Client: The residue that catches my eye is a tyrosine one place from the end of the target chain, in a helix beside another tyrosine. The protein is a uracil-DNA glycosylase-like domain-containing protein from Gammaproteobacteria, possibly just one domain of it.

Target: MQIIKCKVCKETVSHHKLLIKKYPDYHCKPVNSSGNIKAKIALIGLAPGLHGANKTGVPFTSDFSGVVIRKILYKLHLQDIFITNAVRCYPKNNKPSSTMINNCQKHTKREFKSLSNLRVVVCLGTIAYYQVLKLYNIDRKKHKFYHGKVTHLDTQTTLIASYHCSKLNFNTHKINLVMLEDIFYKAKEVMYYE

My starting nanobody, numbered sequentially along the chain: DVQLVESGGGVVQPGGSLRLSCVASGYTDSRFSAGWYRQAPGKEREKVAHIGLTGRATYADSAKGRFTISRDESKNTVYLQMNSLRPEDTAAYYCRAIDLADSEEYWGQGTLVTVSS

Consultant: Every structure and outcome here is computed, not measured. The incumbent, meaning the best design so far, is the basis for each mutant. For now that is your starting nanobody, which has no reliable pose.

Client: Does R31F/S33T/L53W, in CDR1 and CDR2, do anything to binding at all?

Consultant: The old residues have no known partners. Yes, it is predicted to weaken binding. The added aromatics bring no dependable pose, so contacts cannot explain why.

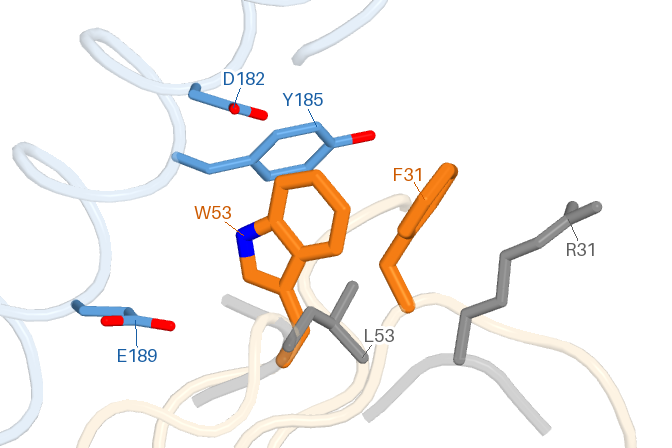
L53W and R31F near target Asp182, Tyr185 and Glu189, with the old binder laid onto the new pose; old side chains are gray, new ones orange and target residues blue. Each close-up shows one of several predicted models, with close polar atoms joined by dashes; the discussion ignores those that don't recur across predictions.

Client: True or false: G52S, in CDR2, would outperform the incumbent.

Consultant: Gly52 has no established contact. False, it is expected to underperform. Serine restricts the backbone more, but with the pose still uncertain, the cause is unclear.

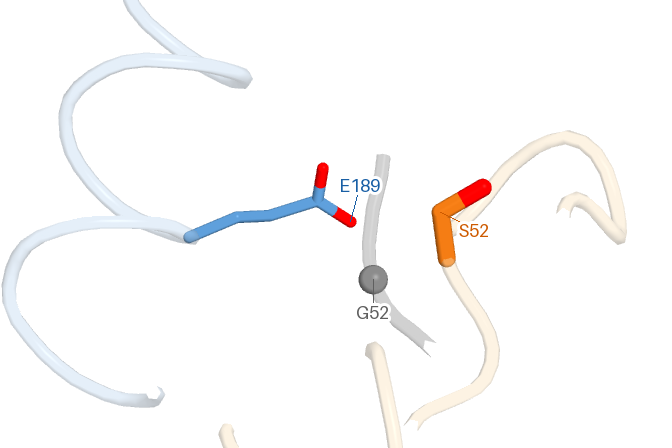
G52S near target Glu189.

Client: Does R31M/T54P/L100K, spanning all three CDRs, hold the target more tightly?

Consultant: None of these residues has a defined partner. Seemingly not; the predicted grip loosens, and there is no settled pose to interpret.

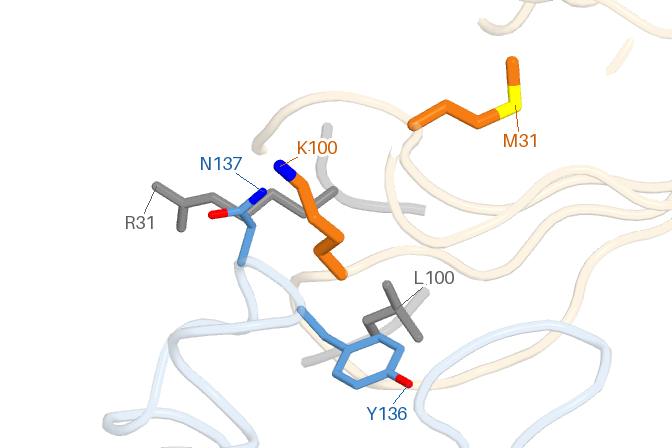
L100K and R31M near target Tyr136 and Asn137, with the old binder laid onto the new pose.

Client: Is R31F/S33L/R56Y an improvement?

Consultant: Again the old contacts are unknown. No, a predicted regression. Trading polar CDR1 and CDR2 side chains for more hydrophobic ones leaves the pose unresolved.

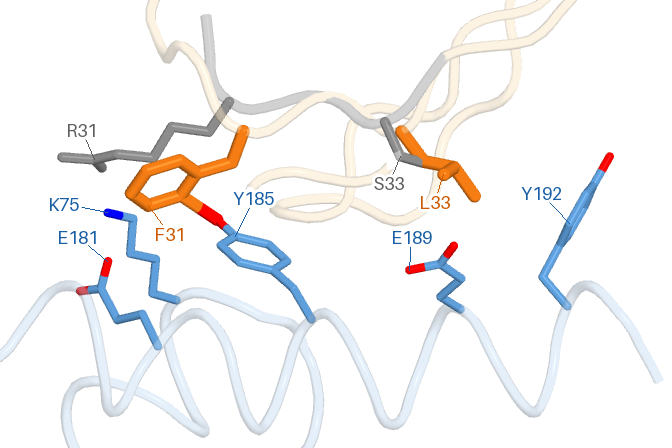
R31F and S33L near target Tyr185, Glu189 and Tyr192, with the old binder laid onto the new pose.

Client: Would L53H/T54I/S103N hurt the grip?

Consultant: These CDR2 and CDR3 residues also lack assigned partners. Yes, it should weaken binding in the model, with no trustworthy geometry to say why.

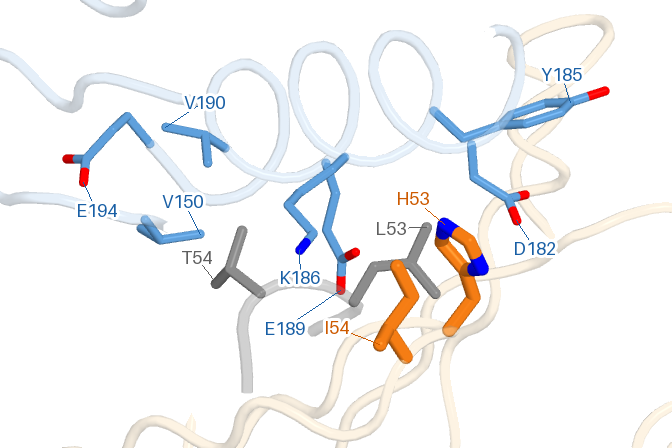
L53H and T54I near target Asp182, Tyr185, Lys186 and Glu189.

Client: Does S33P/T54E/S103D affect binding?

Consultant: All three start without known contacts. Yes, it is predicted to strengthen binding, and a credible pose appears. Binder Pro33 rests against target Tyr193 and hydrogen-bonds to it through the backbone. Binder Glu54 forms a salt bridge with target Lys186. Binder Asp103 forms another with target Lys188, and both touches and hydrogen-bonds to target Tyr192. Pairing acids with lysines plausibly fixes the orientation, though the credit is shared. This becomes the incumbent.

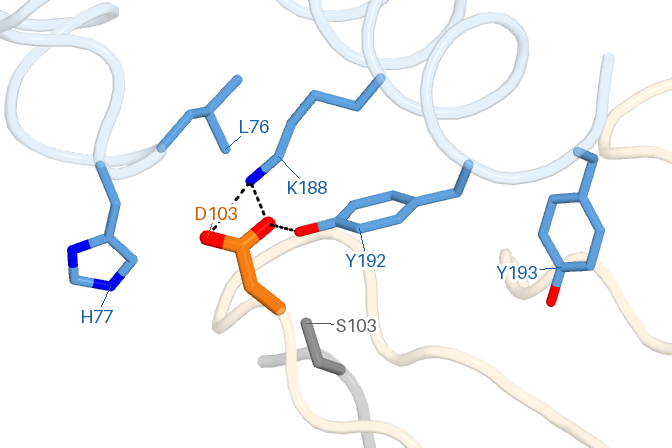
S103D near target Lys188, Tyr192 and Tyr193.

Client: True or false: R31K/G52S/L53F would outperform it.

Consultant: Binder Arg31 pairs with target Asp182 and lies against Tyr185. Binder Gly52 grazes target Glu189, while Leu53 contacts target Tyr185 and Glu189. True, it is predicted to do better, so all three stay. Lys31 and Ser52 preserve the old contacts. Phe53 covers target Asp182, Tyr185 and Lys186, keeping a backbone hydrogen bond to Glu189, and binder Arg96 now meets target Tyr193. The broader ring may help, but no mutant isolates it.

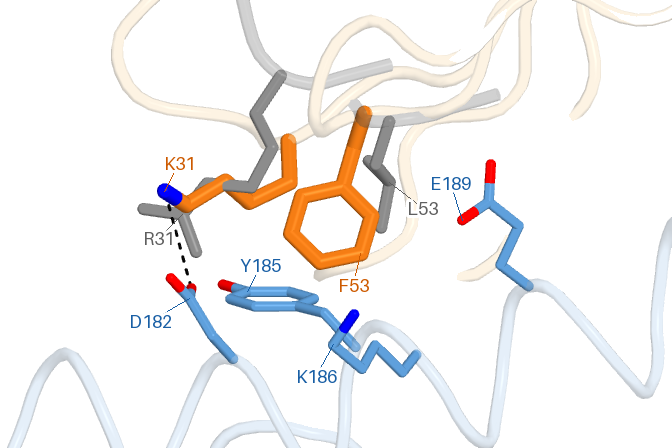
L53F and R31K near target Asp182, Tyr185, Lys186 and Glu189.

Client: Does E104R, in CDR3, hold on more tightly?

Consultant: Glu104 has no lasting target contact. Seemingly not; the modelled grip stays similar. Arginine finds no partner either, probably why reversing the charge matters little. The incumbent stays.

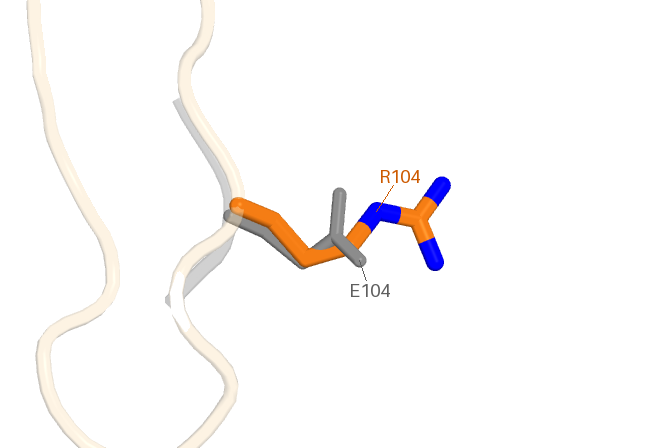
E104R, with no target residue close enough to draw.

Client: Does K31Q/A101S/D103E improve binding?

Consultant: Binder Lys31 and Asp103 hold salt bridges to target Asp182 and Lys188, and Ala101 brushes the target around Leu76 and His77. No, a large predicted regression, and the pose is no longer reliable. Glutamine removes one charge and glutamate lengthens another side chain, so both bridges may suffer.

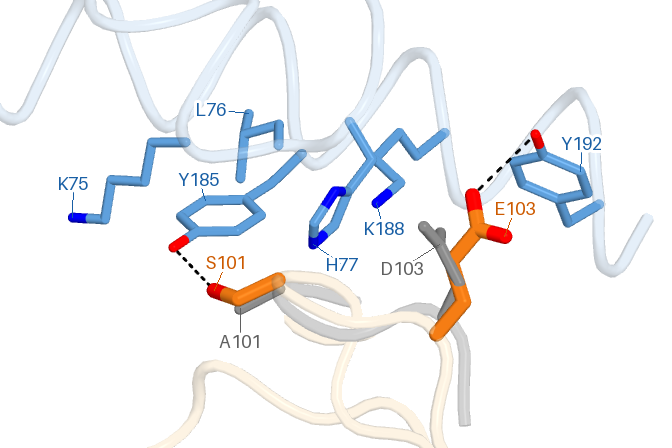
D103E and A101S near target Leu76, His77, Lys188 and Tyr192.

Client: Would P33K hurt the grip?

Consultant: Binder Pro33 sits against target Glu189 and Tyr193. No, predicted binding holds steady. Lys33 contacts target Glu189 and Tyr192, hydrogen-bonding to the latter's backbone. Binder His50, Arg96 and Ile98 lose target Tyr193, but His50 gains target Glu194 and Ala101 gains a backbone hydrogen bond to target Lys188. Gains and losses seem to cancel, and proline stays.

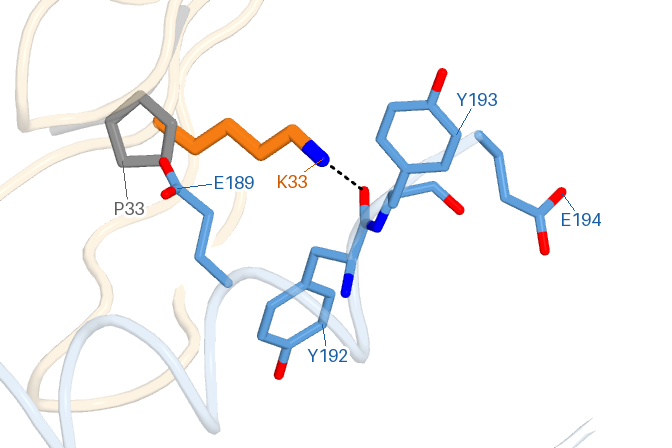
P33K near target Glu189, Tyr192, Tyr193 and Glu194.

Client: Does S52K/A101G/D103E do anything to binding?

Consultant: Binder Ser52 and Ala101 only skim the target, while Asp103 engages target Lys188 and Tyr192. Yes, predicted binding weakens sharply and the pose becomes uncertain. D103E recurs, suggesting that the acid's length matters, although a bulky Lys52 or flexible Gly101 could also be responsible.

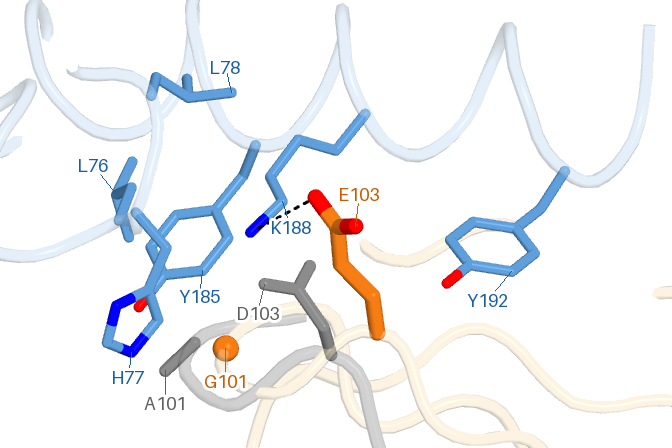
D103E and A101G near target His77, Lys188 and Tyr192.

Client: True or false: T58Y, in CDR2, would beat the incumbent.

Consultant: Thr58 makes no persistent target contact. True, it is predicted to win, and it is carried forward. Tyr58 makes none either, so the effect looks indirect. Binder framework residue Lys47 now reaches target Tyr193, and binder Arg96 hydrogen-bonds to the backbone of target Tyr192. These gains may outweigh binder Glu54 coming near the like-charged target Asp182.

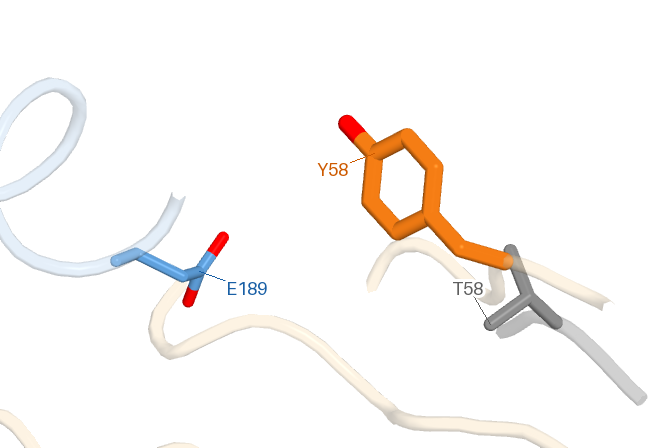
T58Y near target Glu189.

Client: Does P33N/Y58V/D103G hold on more tightly?

Consultant: Binder Pro33 contacts target Glu189 and Tyr193, Asp103 engages target Lys188 and Tyr192, and Tyr58 has no steady partner. Seemingly not; the predicted grip loosens greatly, leaving no dependable pose. Glycine cannot make the salt bridge, though losing proline's rigidity or the benefit of Tyr58 may contribute.

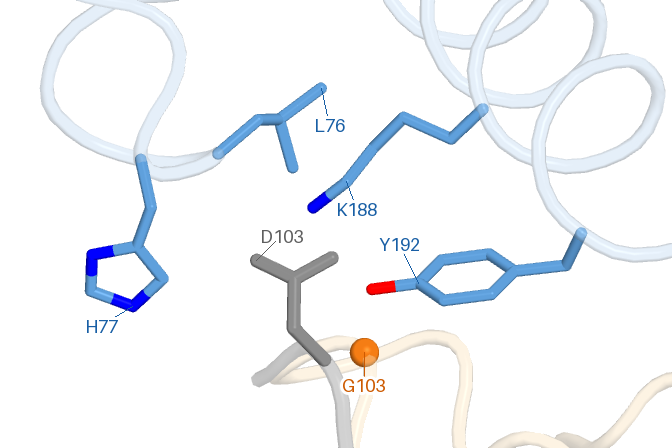
D103G near target Lys188 and Tyr192, with the mutant laid onto the earlier design's pose.

Client: Is I98V, in CDR3, an improvement?

Consultant: Binder Ile98 lies against target Tyr192 and Tyr193. Yes, a predicted improvement, and it is kept. Valine touches the same rings. Being one carbon smaller, it may fit more comfortably, though the contacts alone do not explain the gain.

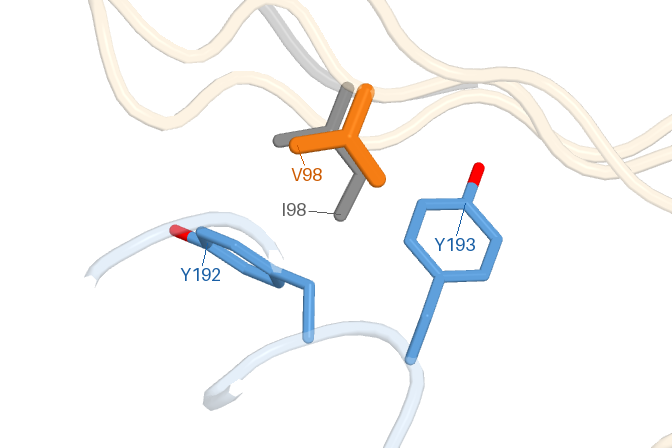
I98V near target Tyr192 and Tyr193.

Client: Would D29S/F32R/E104R hurt the grip?

Consultant: None of these CDR1 and CDR3 residues keeps a target contact. No, it is expected to improve binding, and all three join the incumbent. Ser29 and Arg32 remain without partners, and Arg104 just grazes target Tyr192. Binder Asp103 trades packing against that tyrosine for a backbone hydrogen bond. E104R alone was neutral earlier, so CDR1 shape or overall charge may matter, but the cause is unresolved.

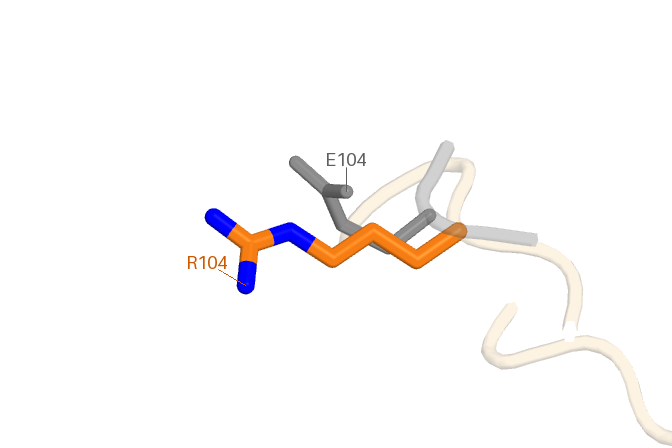
E104R, with no target residue near enough to show.

Client: Does A57P, in CDR2, change binding at all?

Consultant: Ala57 has no regular target partner. Not really, it is predicted to be neutral. Proline has none either, and the loop apparently tolerates it. Alanine stays.

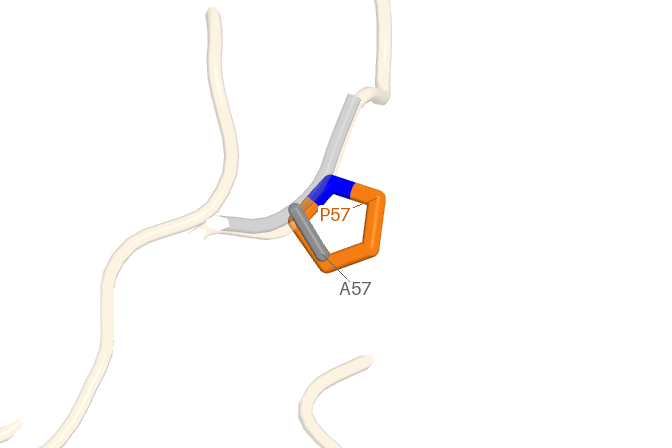
A57P, with no target residue close enough to draw.

Client: True or false: A34G/R96F/D103K would outperform the incumbent.

Consultant: Binder Ala34 brushes target Tyr193, Arg96 touches and hydrogen-bonds to both Tyr192 and Tyr193, and Asp103 pairs with target Lys188. False, it is predicted to fall far behind, without a settled pose. Lys103 would put positive charge beside a target lysine, and phenylalanine lacks arginine's side-chain hydrogen bonding. Either could be costly.

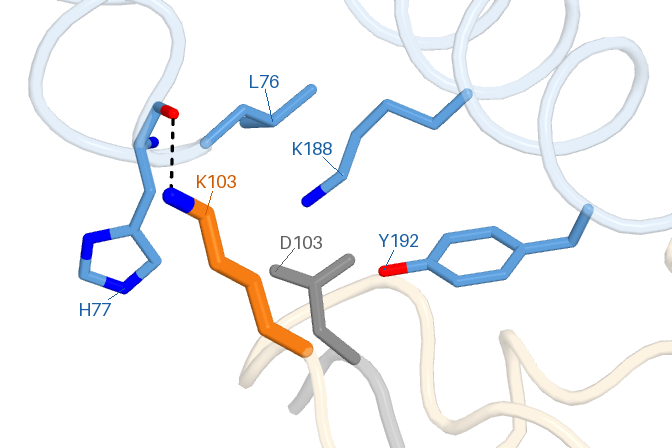
D103K near target His77, Lys188 and Tyr192.

Client: Does P33W/S52Y/E54W hold on more tightly?

Consultant: Binder Pro33 contacts target Glu189 and Tyr193, Ser52 skims Glu189, and Glu54 pairs with target Lys186. Seemingly not; the modelled grip loosens greatly. Trp33 touches the same residues, Tyr52 meets target Glu189, and Trp54 lies on target Val150 and Lys186. However, the salt bridge and position 33's backbone hydrogen bond disappear. Binder Tyr37 and His50 lose target Tyr193, and His50 loses its hydrogen bond to target Glu189. The large rings probably crowd the interface.

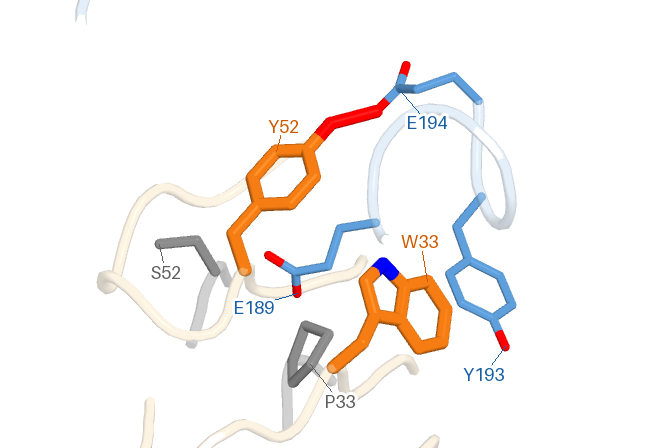
P33W and S52Y near target Glu189, Tyr193 and Glu194.

Client: Which design comes out best?

Consultant: The one carrying D29S/R31K/F32R/S33P/G52S/L53F/T54E/T58Y/I98V/S103D/E104R. It has a confident modelled interface and is predicted to bind far better than the start.

Its sequence: DVQLVESGGGVVQPGGSLRLSCVASGYTSSKRPAGWYRQAPGKEREKVAHISFEGRAYYADSAKGRFTISRDESKNTVYLQMNSLRPEDTAAYYCRAVDLADDREYWGQGTLVTVSS

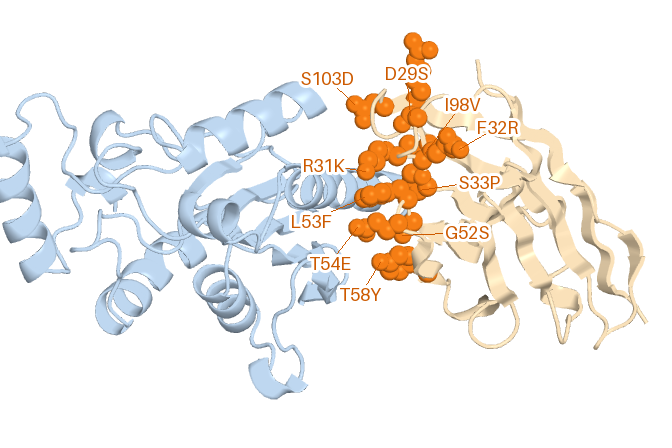
The whole final complex, with the target pale blue, the binder pale orange and side chains that differ from the start as orange spheres.

Client: So what does this target want from a binder?

Consultant: The predictions favor a close fit around its terminal helix. Target Tyr193 is surrounded by binder Pro33, Tyr37, Lys47, His50, Arg96 and Val98, so the framework contributes too. Target Tyr192 meets binder Arg96, Val98, Leu100 and Asp103. A compact hydrophobic side chain suits position 98, with hydrogen-bonding arginine at 96, while 33 accepts proline or lysine.

They also favor matched charges: binder Lys31 for target Asp182, Glu54 for target Lys186, and the short acid Asp103 for target Lys188. Binder Phe53 and Leu100 supply hydrophobic cover for target Tyr185, and His50 hydrogen-bonds to target Glu189. Tyrosine at binder position 58 seems to help indirectly.

The predictions argue against putting large aromatics at 33, 52 and 54 together, and against replacing Asp103. Every mutant that replaces it loses its reliable pose, though always alongside other substitutions.